Q: The target is protein E6 from bovine papillomavirus type 1: MDLKPFARTNPFSGLDCLWCREPLTEVDAFRCMVKDFHVVIREGCRYGACTICLENCLATERRLWQGVPVTGEEAELLHGKTLDRLCIRCCYCGGKLTKNEKHRHVLFNEPFCKTRANIIRGRCYDCCRHGSRSKYP

The starting minibinder is: MSRKLRSLKALLEILKELLANEELVEEFLKEYEENGGEMTIGQILLLGFFGYHREEDGKEAIKVLEDYIKEEEEQ

In silico complex, binder last:
């Protein structure tokens, strides 16, 4: 059992999804929190994203833009930050890559992917292990 | 209607709204700046519109999503 205290409230608990407007499940709210998303405010109301809408957005992004492969060095040059300081999210689940997950790309010669907005995407450990997500970049 | 299909259709309506409403786009971009350039939930959709030609890029995104919806309806 993890004995570390949790935040007294999850900032996403009880919110609706920004896109489909359906209530977040408890799991949806937890995932928003652990992925380090920020609550979205629109017309004075607070929103998160349900897992289905988040993954559908990312799937649409992948359909729209077949990302240009870039190396870690190219990503650093593009953004003027070291790889360790550059925020890169998973193209499948939106999870923020840890330093180790970013370094895995370099170590294994797996490219990052650049979107048309020059946003860098990668693959987290969980998604890297999932066979159906082998179309990367 | 499946949960996935409801989601895709909701996303389509938001993309259409973003294409038609520069103020909404500016709201989402402001959130991006306020969060130190980290992607918010709203920024994921905006990345589909980020290009040099908002109208053309937005229409392309809508088309891609419409095709995706059609695929899901036909299974």
């Amino acid at each position: 059992m993890d004995l570390k205290p949790f935040a007294r409230t999850n900032p996403f608990s009880g919110l609706d999804c920004l896109w489909c407007r359906e209530p977040l499940t408890e799991v949806d709210a937890f995932r928003c929190m652990v992925k380090d998303f920020h609550v979205v405010i629109r017309e004075g109301c607070r929103y998160g994203a349900c897992t289905i809408c988040l993954e559908n957005c990312l799937a649409t992004e992948r359909r729209l833009w077949q990302g240009v492969p870039v190396t870690g060095e190219e990503a650093e040059l593009l953004h003027g930050k070291t790889l360790d300081r550059l925020c890169i999210r998973c193209c499948y689940c939106g999870g923020k890559l840890t330093k180790n997950e970013k370094h895995r790309h370099v170590l294994f010669n797996e490219p990052f992917c650049k979107t048309r907005a020059n946003i860098i995407r990668g693959r987290c450990y969980d998604c890297c292990r999932h066979g159906s997500r082998s179309k990367y970049p | 209607m499946s949960r996935k299909l409801r989601s895709l259709k909701a996303l389509l309506e938001i993309l259409k709204e973003l294409l038609a409403n520069e103020e909404l786009v500016e709201e989402f971009l402001k959130e991006y700046e306020e969060n130190g350039g980290e992607m918010t939930i709203g920024q994921i959709l905006l990345l589909g519109f980020f290009g040099y030609h908002r109208e053309e890029d937005g229409k392309e995104a809508i088309k891609v999503l419409e095709d995706y919806i059609k695929e899901e309806e036909e299974q």

A: Every structure and effect discussed here is predicted by computation, not measured.

Q: Up, down, or flat: how does T40Y affect predicted binding?

A: Slightly up. In binder helix 3, Thr40 only grazes target Phe37. Tyrosine rests against target Val40 and hydrogen-bonds to Arg42, so its longer reach probably helps. This variant becomes the parent sequence.

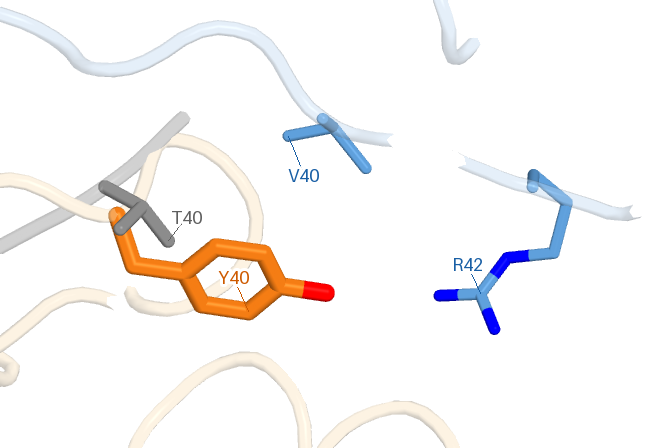
T40Y beside target Val40 and Arg42, with the old side chain gray, the new one orange and target residues blue. The close-ups each come from a single predicted structure, whose polar contacts are dashed; some don't hold up in repeat predictions, and the text doesn't count them.

Q: Does R3S/E38Y/M39W/I41M disrupt the modelled association?

A: Yes, it does. Binder position 3 loses its salt bridge to target Glu22. Binder Met41 gives up isoleucine's contacts with target Trp19, Phe37, Gly48 and Ala49, and the pose shifts. Either loss could matter, but no replacement is isolated.

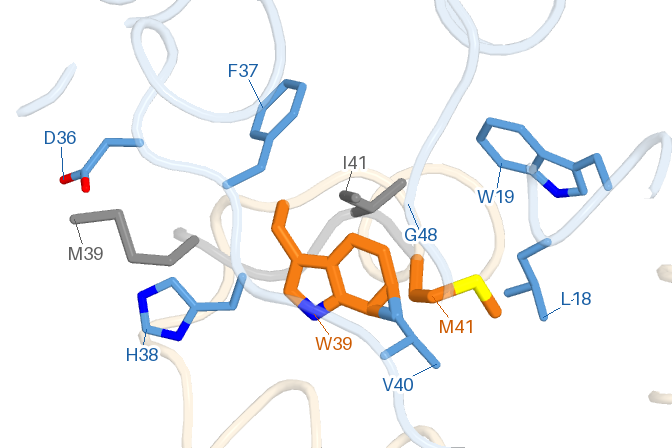
I41M and M39W near target Leu18, Trp19, Phe37, His38 and Val40.

Q: Any predicted binding benefit from I44V?

A: No benefit, no harm. The smaller side chain in helix 3 still meets target Leu58 and adds Cys57, apparently preserving the hydrophobic contact. The parent sequence keeps isoleucine.

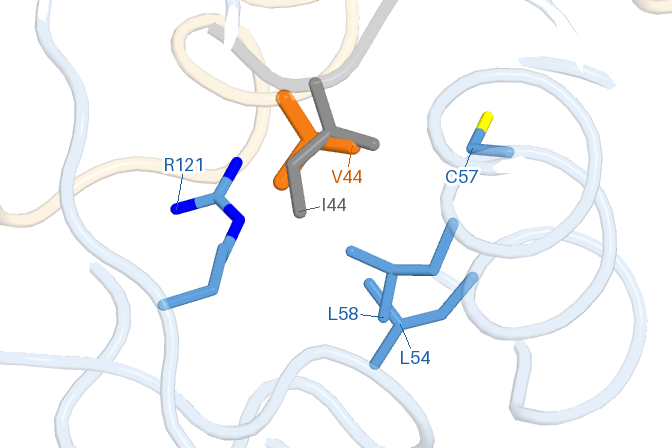
I44V near target Leu54, Cys57 and Leu58.

Q: Is predicted binding up, down, or flat with I44W?

A: Flat, so Ile44 stays in the binder. Tryptophan reaches beyond target Leu58 to Phe37, Leu54, Arg89 and Gly94. However, the pose shifts and contacts elsewhere disappear, perhaps cancelling the gain.

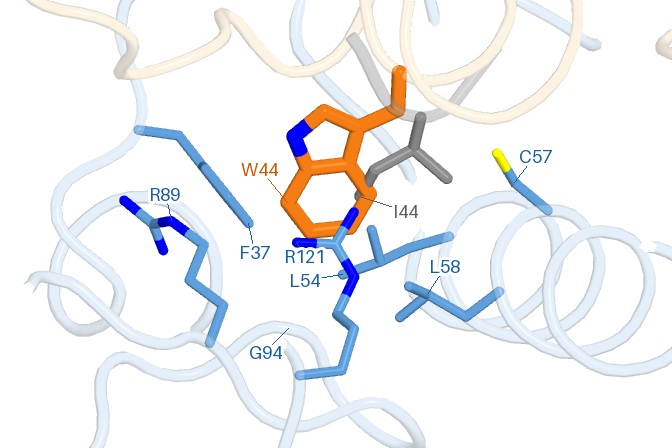
I44W among target Phe37, Leu54, Leu58, Arg89 and Gly94.

Q: Does L11I/N35A/Y40I/F50M disrupt association?

A: No, association is predicted to improve, and this becomes the parent sequence. In binder helix 1, Ile11 retains target Asn56 and Cys57 and adds Trp19 and Cys53. Binder Ile40 trades tyrosine's partners for target Phe37, Arg89 and Gly94. Binder Ala35 loses hydrogen bonds to target His38, while binder Met50 makes little contact. Better nonpolar packing may explain the gain, but the credit belongs to the set.

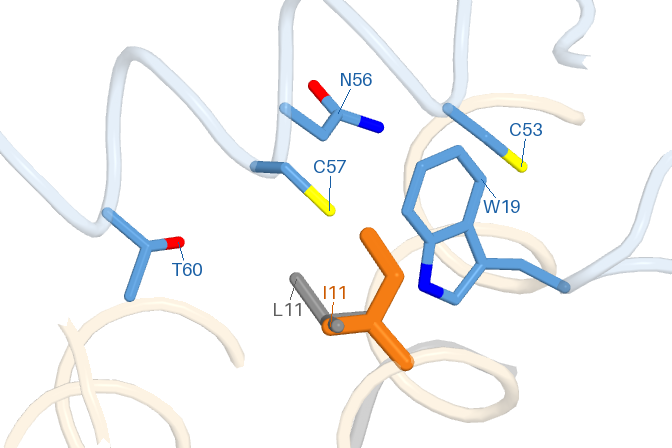
L11I beside target Trp19, Cys53, Asn56 and Cys57.

Q: Any binding benefit from Y68M?

A: None is predicted, and it's probably a liability. Methionine in helix 4 keeps tyrosine's contacts with target Ala59 and Arg63 and adds Thr60. Yet the binder shifts, and its Glu17 loses a salt bridge to target Arg42. The ring may help hold the pose.

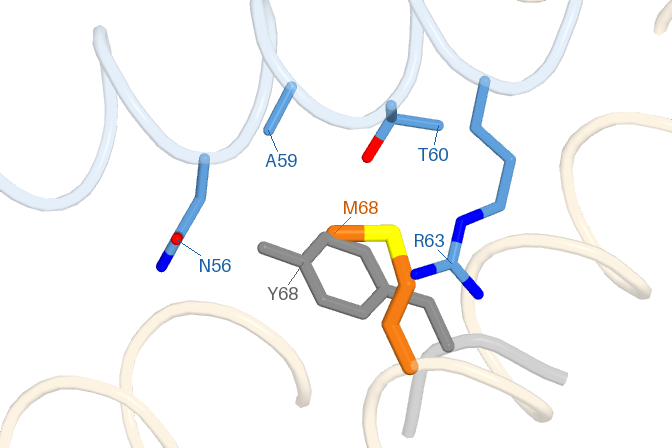
Y68M beside target Ala59, Thr60 and Arg63.

Q: Does F49L send predicted binding up, down, or neither?

A: Probably down. Phe49, in a binder loop, lies against target Cys57, Thr60 and Glu61. Leucine keeps the backbone hydrogen bond to target Arg116 but loses Cys57, suggesting that the ring covers this surface better.

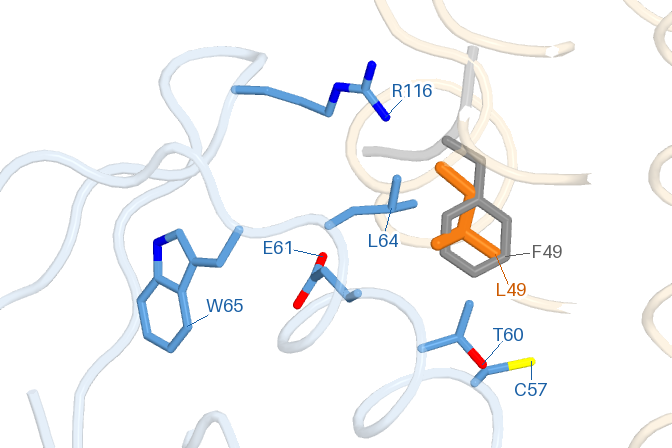
F49L near target Cys57, Thr60, Glu61 and Arg116.

Q: Is R3K/I44V/E60R/Y68M expected to disrupt association?

A: Probably, yes. Reversing the charge at binder position 60 removes a salt bridge to target Arg116, while binder Lys3 and Val44 keep their predecessors' partners. Y68M is a plausible contributor, given its result alone, but these effects can't be separated.

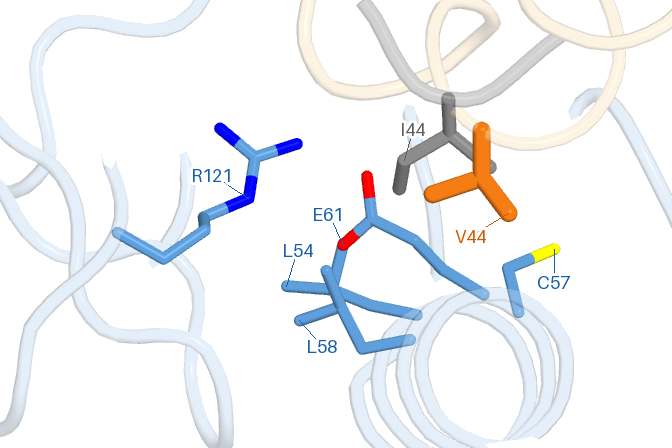
I44V near target Cys57, Leu58 and Glu61.

Q: Any binding benefit from L45Y?

A: None. It's a predicted liability. At this helix 3 position, both side chains merely brush target Trp19, so direct contacts don't explain the drop. Elsewhere, binder Gln43 loses its hydrogen bond to target Arg121.

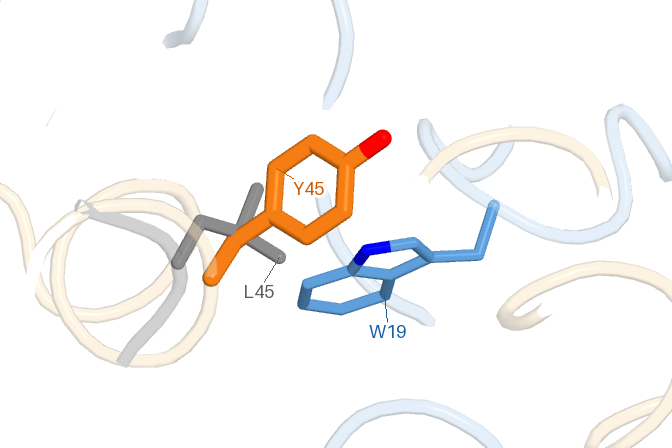
L45Y beside target Trp19.

Q: Up, down, or flat for Y32A/I40S/F49P/D57I?

A: Predicted binding goes down. Binder Ser40 loses isoleucine's packing, and binder Pro49 leaves target Cys57, Thr60 and Glu61 for Ala117. Target Arg116 loses both its hydrogen bond with that loop's backbone and its salt bridge with binder Asp57. Several losses may add up.

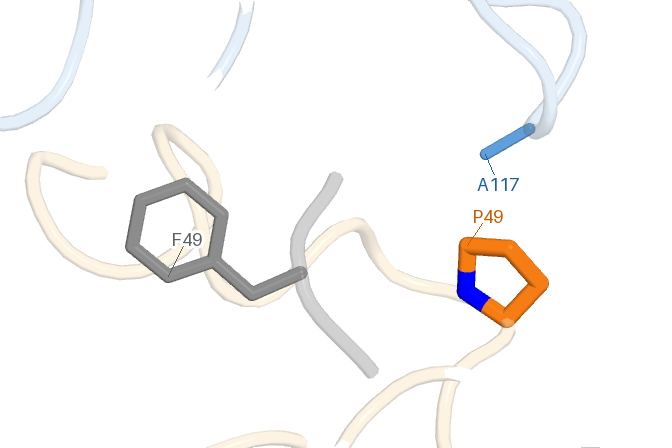
F49P near target Ala117, with the old binder laid onto the new pose.

Q: Does E31Q/M39S/E60R disrupt association?

A: No, modelled association is promoted, making this the parent sequence. In binder helix 2, Gln31 keeps glutamate's hydrogen bond to the backbone of target Ile41 without the charge. In the following loop, Ser39 retains target His38 but loses Val40. Binder Arg60 gives up the salt bridge to target Arg116. These contacts don't readily explain the gain.

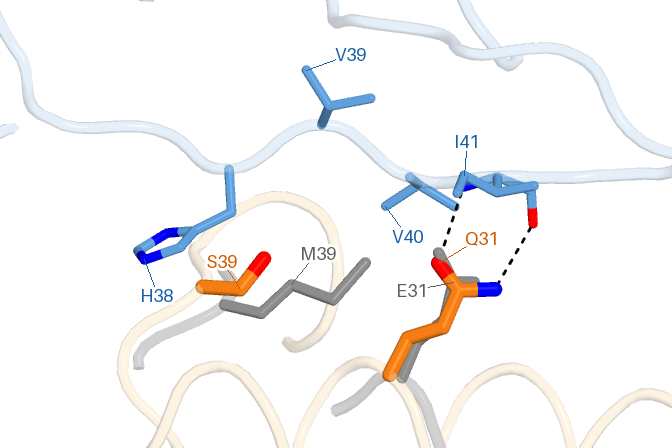
E31Q and M39S near target His38, Val40 and Ile41.

Q: Any binding benefit from R3K/S39M/Q43E/H53D?

A: None, as it's computed to be a liability. Binder Lys3 lacks arginine's salt bridge to target Glu22. Binder Glu43 turns a hydrogen bond with target Arg121 into a salt bridge, and binder Met39 regains target Val40, but these apparently don't compensate. No single replacement can be blamed.

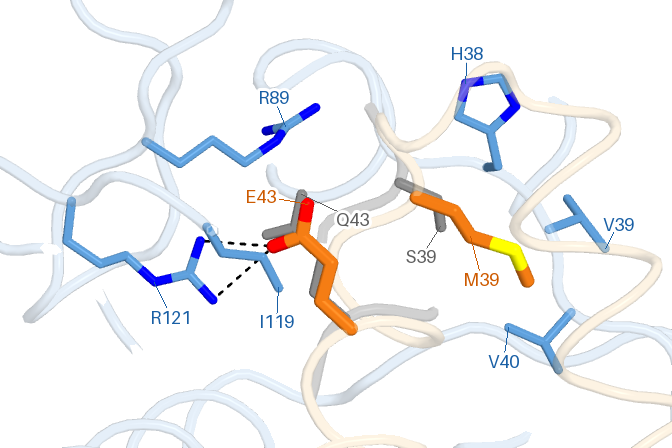
Q43E and S39M near target His38, Val40, Ile119 and Arg121.

Q: Which way does L18F/I40S/L45M/A61V move predicted binding?

A: Far down. Binder Phe18, Met45 and Val61 all gain contacts, but Ser40 no longer packs against target Phe37, Leu54, Arg89 and Gly94. Both variants with this serine fare worse, which casts suspicion on it, though the added bulk elsewhere could also hurt.

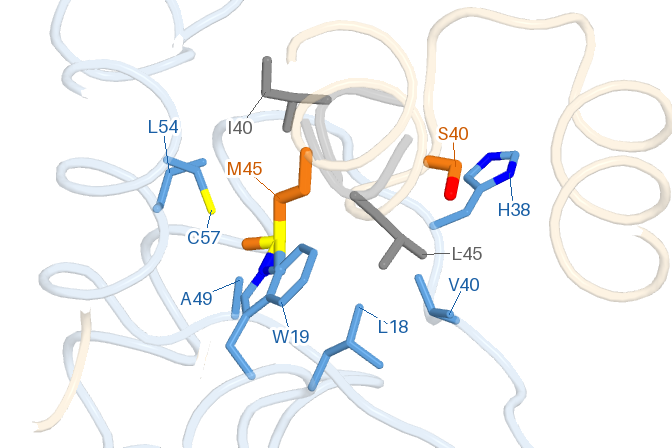
L45M and I40S near target Trp19, His38, Val40, Leu54 and Cys57.

Q: Does R60N disrupt association?

A: No, predicted association is essentially unaffected, and arginine stays. In helix 4, it lies against target Leu64, whereas asparagine only skims Leu64 and Arg116. That packing seems to contribute little.

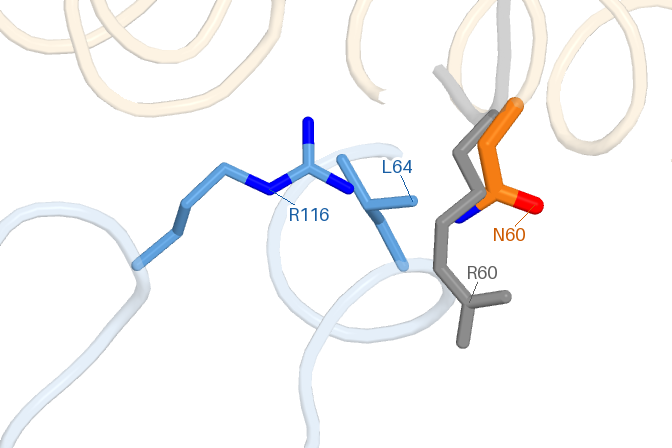
R60N beside target Leu64 and Arg116.

Q: Any binding benefit from I11Y/Q31R/V64Y?

A: None. Weaker binding is expected. Binder Tyr11 exchanges target Asn56 for Thr60, and binder Arg31 loses the hydrogen bond to the backbone of target Ile41. These changes may outweigh a new hydrogen bond from binder Tyr64 to target Arg63.

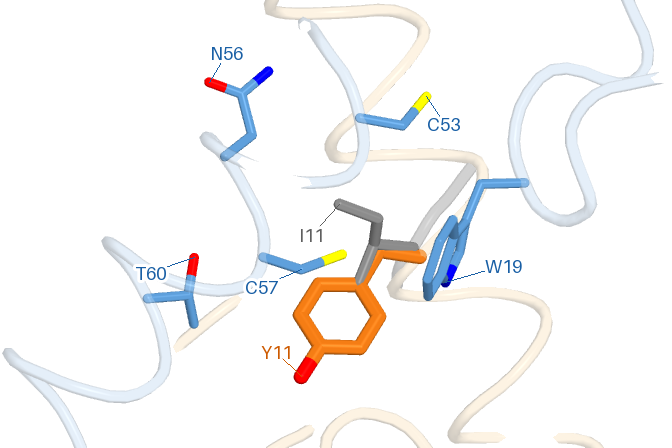
I11Y near target Trp19, Asn56, Cys57 and Thr60.

Q: Which variant ranks best overall?

A: The one carrying L11I/E31Q/N35A/M39S/T40I/F50M/E60R, predicted to bind far better than the start, with a confidently modelled interface: MSRKLRSLKAILEILKELLANEELVEEFLKQYEEAGGESIIGQILLLGFMGYHREEDGKRAIKVLEDYIKEEEEQ

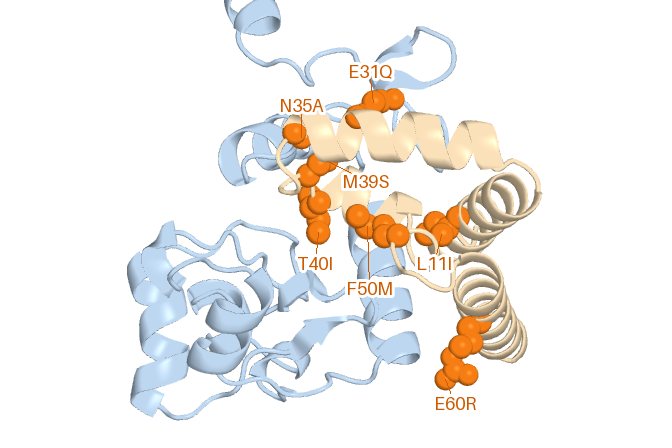
The final complex, with the target pale blue, the binder pale orange and side chains that differ from the start as orange spheres.

Q: What does this target want from a binder?

A: The predictions favor branched hydrophobic side chains at the center: binder Ile11, Ile40, Ile41 and Ile44 cover the target surface around Trp19, Phe37, Leu54 and Cys57. Position 44 also tolerates valine or tryptophan, while support for the other isoleucines comes from combined replacements.

Around them, the favored design pairs binder Arg3 with target Glu22, binder Asp57 with target Arg116, and binder Gln31 with the backbone of target Ile41. Binder position 60 accepts arginine or asparagine. Aromatic rings are probably preferable at binder positions 49 and 68, although Phe49 isn't among the final model's steady contacts.

The predictions argue against tyrosine at binder position 45 and, less directly, serine at 40 and proline at 49. Extra bulk can add contacts without improving predicted binding.